# Editing a minibinder against ribonuclease VapC

The target is ribonuclease VapC from a Gammaproteobacteria bacterium.

Target sequence: MKYMLDTNICIYAIKGGDPHLDQRLDKCETGDLVMSAITLGELETGFAKSRAPDAARQQAAAIFQAVSVAPFDEAAARAFGQVQSAAPAKRGAYDRQIAAHAISLGLPVVTNNERDFEGIPGLNVENWTTSTTTDRGADAQGNQASERPDP

Starting binder sequence: MKLTTEELRELALEWVEEYGLDPEIAQDFADFIAKKGFDIESAEIAKNYFLVFPRFYNIIKTQ

Modelled complex:
Amino acid sequence: MKYMLDTNICIYAIKGGDPHLDQRLDKCETGDLVMSAITLGELETGFAKSRAPDAARQQAAAIFQAVSVAPFDEAAARAFGQVQSAAPAKRGAYDRQIAAHAISLGLPVVTNNERDFEGIPGLNVENWTTSTTTDRGADAQGNQASERPDP
Amino acid sequence: MKLTTEELRELALEWVEEYGLDPEIAQDFADFIAKKGFDIESAEIAKNYFLVFPRFYNIIKTQ
């Protein structure tokens, strides 16, 4: 395990259309990529809201073959308490749970928006959707965690 | 109606050529769909499944 994909990156990979993400995925090998069970829950929520839930899940089947699901265990839950103390989320703390999970596993988070993870101590962040480095800025925490923005 | 594995492979050969991909992806895509047991009813639906598969091909393929 080398990288934890956030939920938005998983959605981008399913939808396609980002050549930088495609290039980075092309360099990955079996066992490199993980998602949090929190991310799986968000993806499954999106499938359940689809007009054809089984078809939506089946269309995404390649990602579930390529990316393992890490259980959100006790170590992740304890890290979440520390993350919330140091960098509190507003509402809908999915990105804080994903960040804490990555910290507990010693992995960087891969995202399309570094601002969602800004200011979290001990977290390494990579953006695979642009050539922009990890620039920082004030951004609303929950803008991508629960509602899955369009690219 | 559903597409056979051979029909899926033939469609995927056209798509690997269209997108400049490795021709081996076409066979492996058809095998992936067969292994999952998905019933795919049209070329349009098959293409939706295909467009996701090459992004993960290097991770999915066995040694």
């Amino acid at each position: 395990m080398k990288y934890m994909l956030d939920t938005n990156i998983c959605i981008y990979a399913i939808k396609g259309g980002d050549p930088h993400l495609d290039q980075r995925l092309d360099k990955c090998e079996t066992g490199d990529l993980v998602m949090s069970a929190i991310t799986l829950g968000e993806l499954e929520t999106g499938f359940a809201k689809s007009r054809a839930p089984d078809a939506a899940r089946q269309q995404a089947a390649a990602i579930f073959q390529a990316v393992s699901v890490a259980p959100f265990d006790e170590a992740a839950a304890r890290a979440f308490g520390q993350v919330q103390s140091a960098a509190p989320a507003k509402r809908g703390a999915y990105d804080r749970q994903i960040a804490a999970h990555a910290i507990s596993l010693g992995l960087p988070v891969v995202t399309n928006n570094e601002r969602d993870f800004e200011g979290i101590p001990g977290l390494n962040v990579e953006n695979w959707t642009t050539s922009t480095t990890t620039d920082r800025g004030a951004d609303a925490q929950g803008n991508q965690a629960s509602e899955r923005p369009d690219p | 109606m559903k597409l056979t594995t051979e029909e899926l492979r033939e469609l995927a050969l056209e798509w690997v050529e269209e997108y400049g991909l490795d021709p081996e992806i076409a066979q492996d895509f058809a095998d992936f769909i067969a292994k999952k047991g998905f019933d795919i009813e049209s070329a349009e639906i098959a293409k939706n499944y295909f467009l996701v598969f090459p992004r993960f091909y290097n991770i999915i393929k066995t040694q």

All structures and effects on binding described here come from computational prediction, and none has been measured.

(1) Introduced into the starting design, R9K+D28A produces a large gain in predicted binding. Binder position 9 is in helix 1 and position 28 in helix 2, and neither keeps a contact with the target before or after. Elsewhere, the salt bridge from binder R55 to target D22 actually drops out, so the contacts don't explain the gain. Alanine suits a helix better than aspartate and may steady helix 2, but the two edits can't be separated here. Both are carried forward.

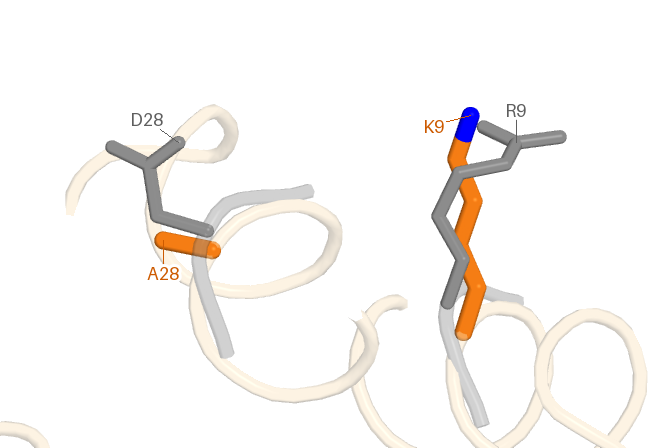
The binder edits R9K+D28A, with old side chains gray and new ones orange; target residues, blue in the close-ups, are too distant to appear here. Throughout, dashed lines are the polar contacts of just the one model drawn; the discussion ignores those that don't recur across predictions.

(2) Predicted affinity after F56T is sharply reduced against the best design so far. Binder F56, in helix 3, lies against target A13, A62, I63 and A66, and with threonine there the binder can no longer be placed reliably. A small, partly polar side chain probably leaves this hydrophobic patch unfilled. F56 stays.

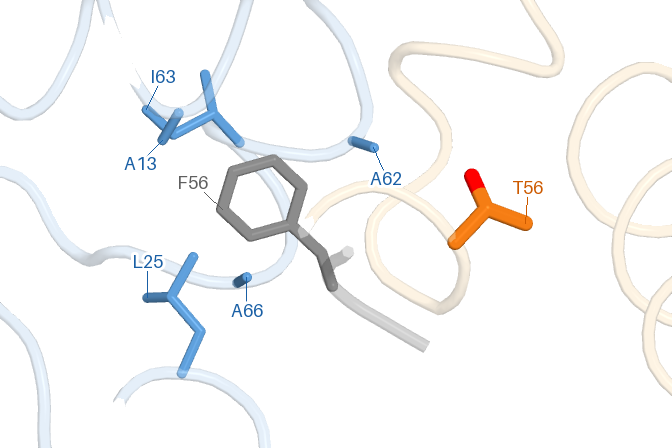
F56T laid onto the earlier design's pose, among target A13, L25, A62, I63 and A66.

(3) The F56Y+Q63T change badly hurts modelled binding and is dropped. Tyrosine keeps the ring at binder position 56 but brings a hydroxyl to an apolar site. Threonine shortens the binder's terminal Q63, which rests on target T30 and Q65 and hydrogen bonds to the latter's backbone and side chain. The variant has no dependable bound position, and either edit could be responsible.

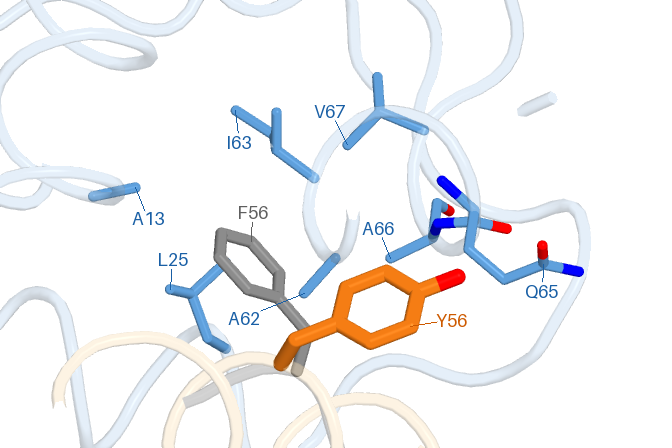
F56Y superimposed on the earlier pose, with target residues including A13, L25, A62, I63 and A66.

(4) Set against the best design so far, F53M+T62K is far inferior in predicted binding. Binder F53, in helix 3, only grazes target A62, while binder T62, in the tail, hydrogen bonds to the backbone and side chain of target T30. The new complex is too uncertain to read. A long lysine may fail to reproduce those close hydrogen bonds, or the missing ring may matter. Neither edit is kept.

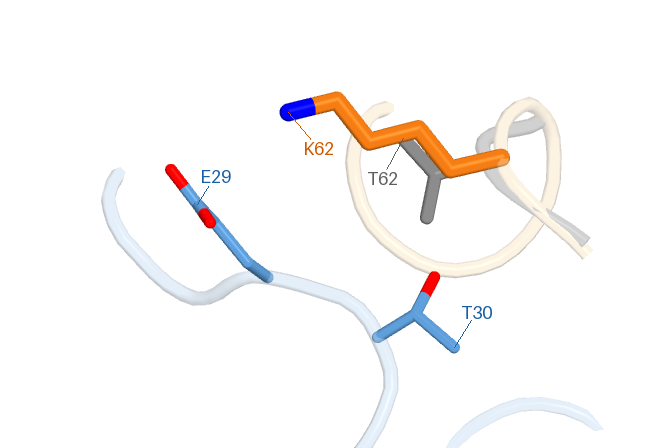
T62K beside target E29 and T30.

(5) Computed affinity following K36L turns out lower. Binder K36, in helix 2, hydrogen bonds to target Q65, whereas leucine has no side-chain donor and just brushes target A61 and Q65. Binder R55 regains its salt bridge to target D22, and binder Q63 adds a backbone hydrogen bond to target T30, but these apparently don't compensate. The target's glutamine seems to prefer a polar neighbour here, and K36 remains.

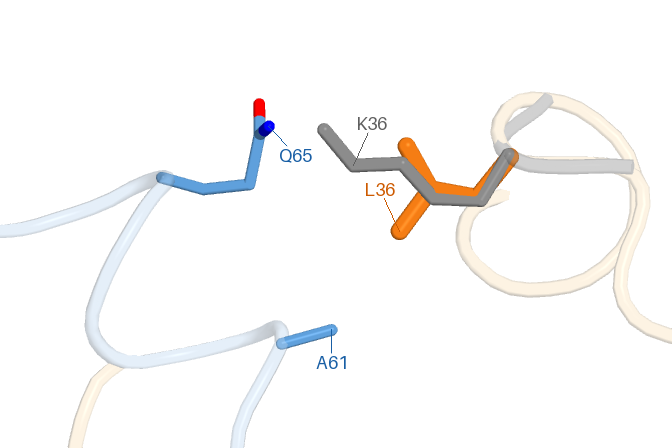
K36L with target A61 and Q65.

(6) Made in the best design so far, Y49F produces a loss in predicted binding. Binder Y49, in helix 3, lies on target Q58 and Q59 and hydrogen bonds to Q58. Phenylalanine keeps only the packing on Q58. Binder F38 also loses touch with that residue, though binder Q63 gains a backbone hydrogen bond to target T30. Since only the hydroxyl is removed, it probably helps seat the ring against these polar side chains. Y49 is retained.

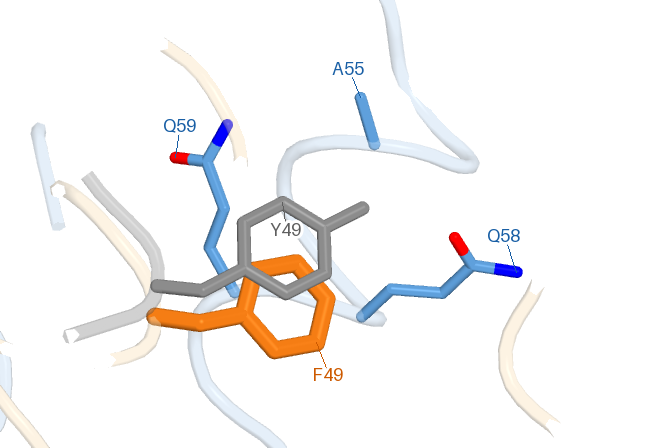
Y49F near target A55, Q58 and Q59.

(7) After F53L+F56W, expected affinity is greatly reduced, and the pair is discarded. No trustworthy arrangement emerges for the complex. Tryptophan is hydrophobic, but it may be too bulky for the space binder F56 fills between target A13, A62, I63 and A66. Leucine also removes the binder ring next to target A62, so the loss can't be pinned on either edit.

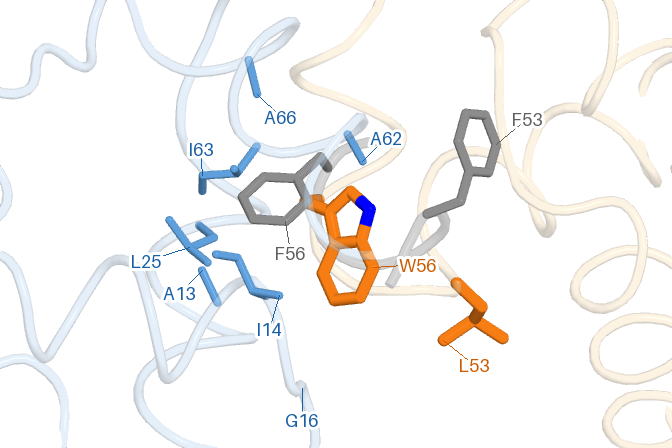
F53L+F56W with target A13, I14, G16, L25, A62, I63 and A66.

(8) The Y49T+F56W change severely hurts predicted binding and is also left behind. The binder's placement is again uncertain. Threonine is probably too short to reach target Q58 as binder Y49 does, and tryptophan may crowd the hydrophobic patch. Both designs containing F56W fare poorly, which is suggestive, but each has a second edit that could account for the result.

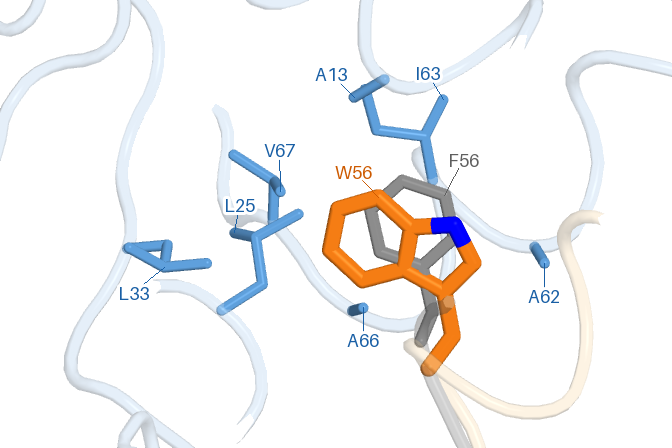
F56W among target A13, L25, L33, A62, I63, A66 and V67.

(9) The K35E variant, compared with the best design so far, shows superior modelled binding. Neither lysine nor glutamate at this helix 2 position holds a target contact, and the one change elsewhere is that binder R55 stops packing against target A13. The contacts offer no explanation, though reversing the charge might alter electrostatics within the binder. K35E is carried forward with R9K+D28A.

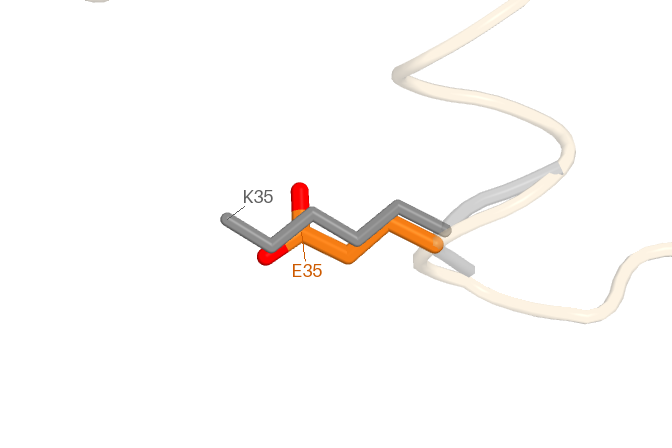
K35E on the binder, with no target residue near enough to draw.

(10) Predicted affinity following F53H turns out much lower. Binder F53 makes only glancing contact with target A62, yet this edit alone leaves the binder without a well-defined position. The phenyl ring may support the binder's own packing and so position helix 3, a job the more polar histidine would do poorly. That would also fit the losses in the designs containing F53M and F53L. F53 stays.

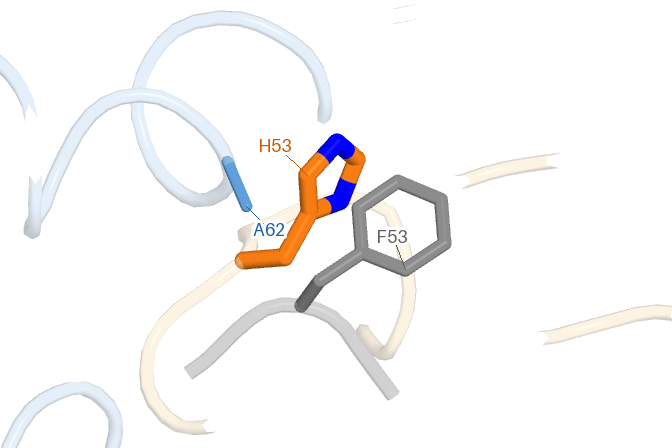
F53H laid onto the earlier design's pose, next to target A62.

(11) Introduced into the best design so far, F32L produces a large loss in computed binding. Binder F32, in helix 2, covers target A61, A62 and Q65, while leucine only just reaches Q65. Binder Y49 trades its hydrogen bond to target Q58 and its packing on Q59 for contact with A61, and binder F38 leaves target Q58. New packing from binder K36 to target Q65 and a hydrogen bond from binder N48 to target Q58 don't rescue the design. The broad ring may set how the binder sits on this target helix, and it is kept.

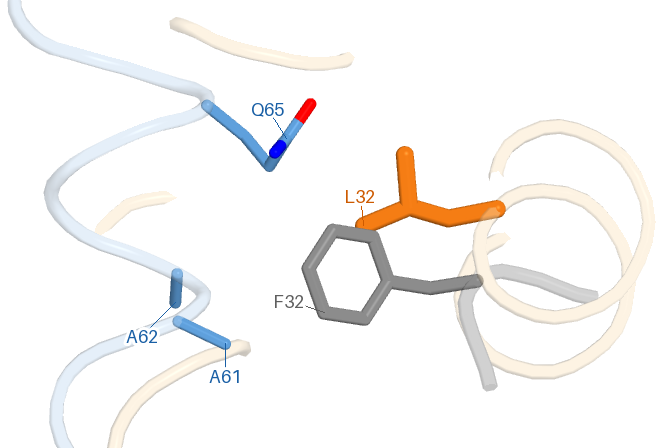
F32L facing target A61, A62 and Q65.

(12) Modelled affinity after F53W+I59D is steeply reduced. Binder I59, in helix 3, nestles against target C28 and A66 and makes a backbone hydrogen bond to target T30. The variant gives no reliable complex. Burying an aspartate in that apolar spot would probably be costly, but position 53 has already proved sensitive, so both edits are suspect. Neither goes forward.

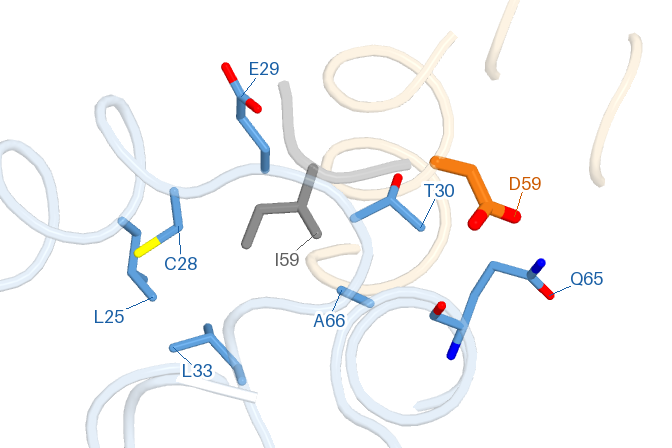
I59D overlaid on the earlier pose, with target residues including C28, E29, T30, L33 and A66.

(13) The A28D+D39E change hurts predicted binding heavily and is not adopted. Neither binder A28 nor the loop residue D39 has a lasting target contact, so interface contacts don't explain why the docking becomes uncertain. Restoring aspartate at binder position 28 undoes part of design 1, and the loss fits the idea that alanine steadies helix 2. D39E could contribute as well.

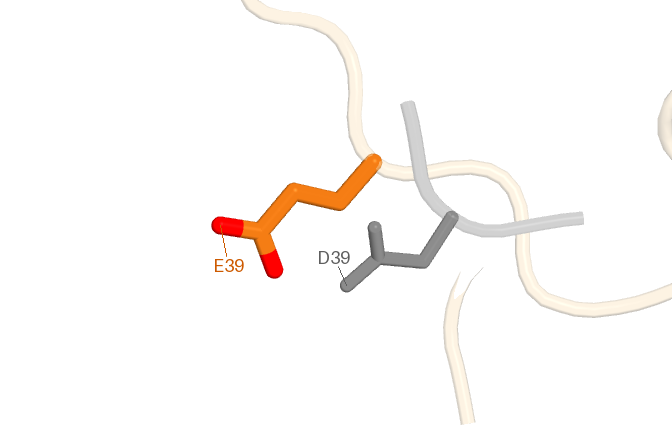
D39E on the binder, with no target residue within drawing distance.

(14) Set against the best design so far, F56M+Q63N is far inferior in computed binding. Methionine is apolar, but it is flexible and lacks the flat face that binder F56 offers the hydrophobic patch. Asparagine shortens binder Q63, which at this stage hydrogen bonds to both target T30 and Q65. With no dependable model of the new complex, either explanation remains open, and both edits are dropped.

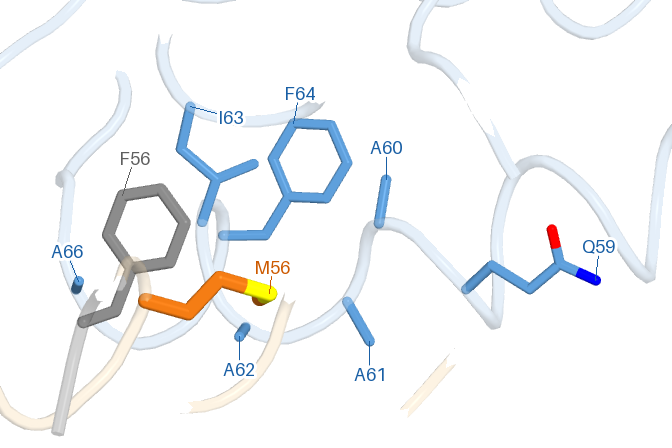
F56M placed on the earlier design's pose, beside target Q59 through F64 and A66.

(15) Expected affinity following D22S+I60L turns out higher. Binder position 22 is in a loop and has no persistent target contact either way. In helix 3, binder L60 meets the same target residues as isoleucine does: A62, Q65 and A66. Around it, binder N48 gains packing on target A55 and a hydrogen bond to Q58, and binder K36 settles against target Q65. Meanwhile binder F32 leaves target A61 and A62, and binder F38 leaves target Q58. Leucine's different branching may reseat the helix, though the loop edit could also act indirectly. Both are carried forward.

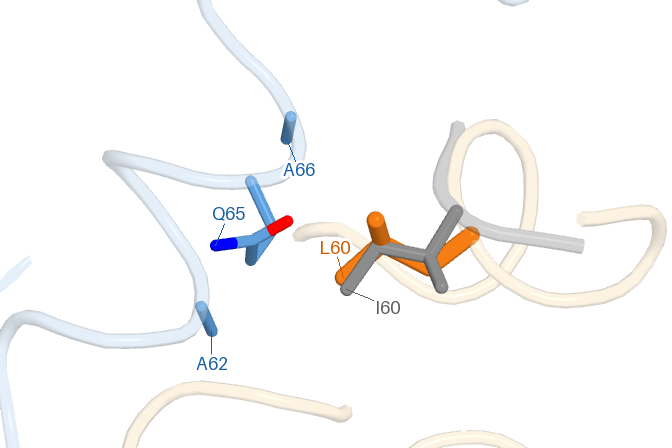
I60L against target A62, Q65 and A66.

(16) Added to the best design so far, T5V produces essentially no net change in predicted binding. Neither threonine nor the similarly shaped valine engages the target from this spot in binder helix 1, which is consistent with a neutral result. T5 is left in place.

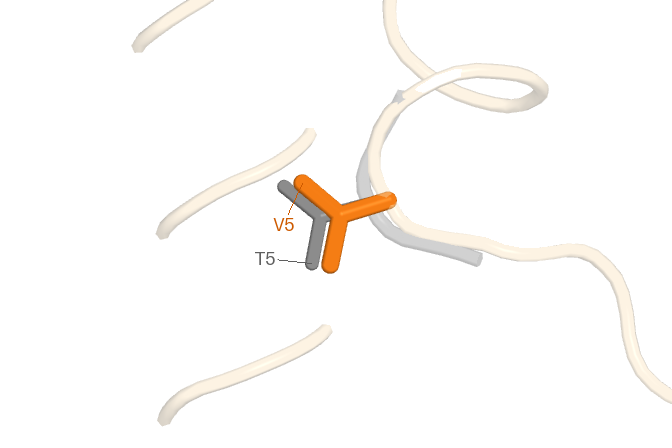
T5V on the binder, with no target residue close enough to show.

The best design overall is design 15, which carries R9K+D22S+D28A+K35E+I60L. It is predicted to bind far better than the starting design, and its interface is modelled with confidence.

Final binder sequence: MKLTTEELKELALEWVEEYGLSPEIAQAFADFIAEKGFDIESAEIAKNYFLVFPRFYNILKTQ

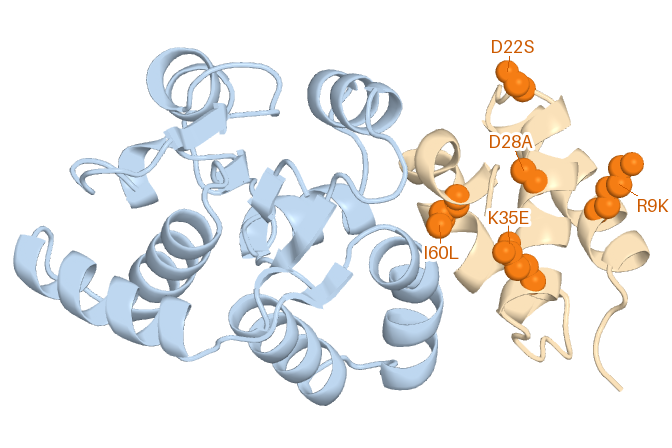
The whole final complex, with the target pale blue, the binder pale orange and the side chains that differ from the start as orange spheres.

The predictions favor a binder that lays well-fitted apolar side chains from helix 3 onto the target's hydrophobic patch. In the final model, binder F56 covers target A13, L25, A62, I63 and A66, flanked by binder V52 on target I14, Q59 and A62, binder I59 on target C28, E29, L33 and A66, and binder L60 on target A62, Q65 and A66. Phenylalanine is the favored choice at binder position 56, where every design with a replacement does far worse, though only threonine is tried alone. It is also favored at binder positions 32 and 53, despite their limited final contact with the target.

Around that patch, the models favor polar partners: binder Y49 and N48 at target Q58, binder K36 at target Q65, binder R55 at target D22 and the A13 backbone, and binder N58 at the backbone of target D26 and C28. They argue against removing the hydroxyl from binder Y49, putting leucine at binder position 36 and, less certainly, placing a charge at 59 or changing the hydrogen-bonding tail residues 62 and 63. The predicted gains come from designs that keep the aromatic residues, stay conservative at the interface and vary positions away from it.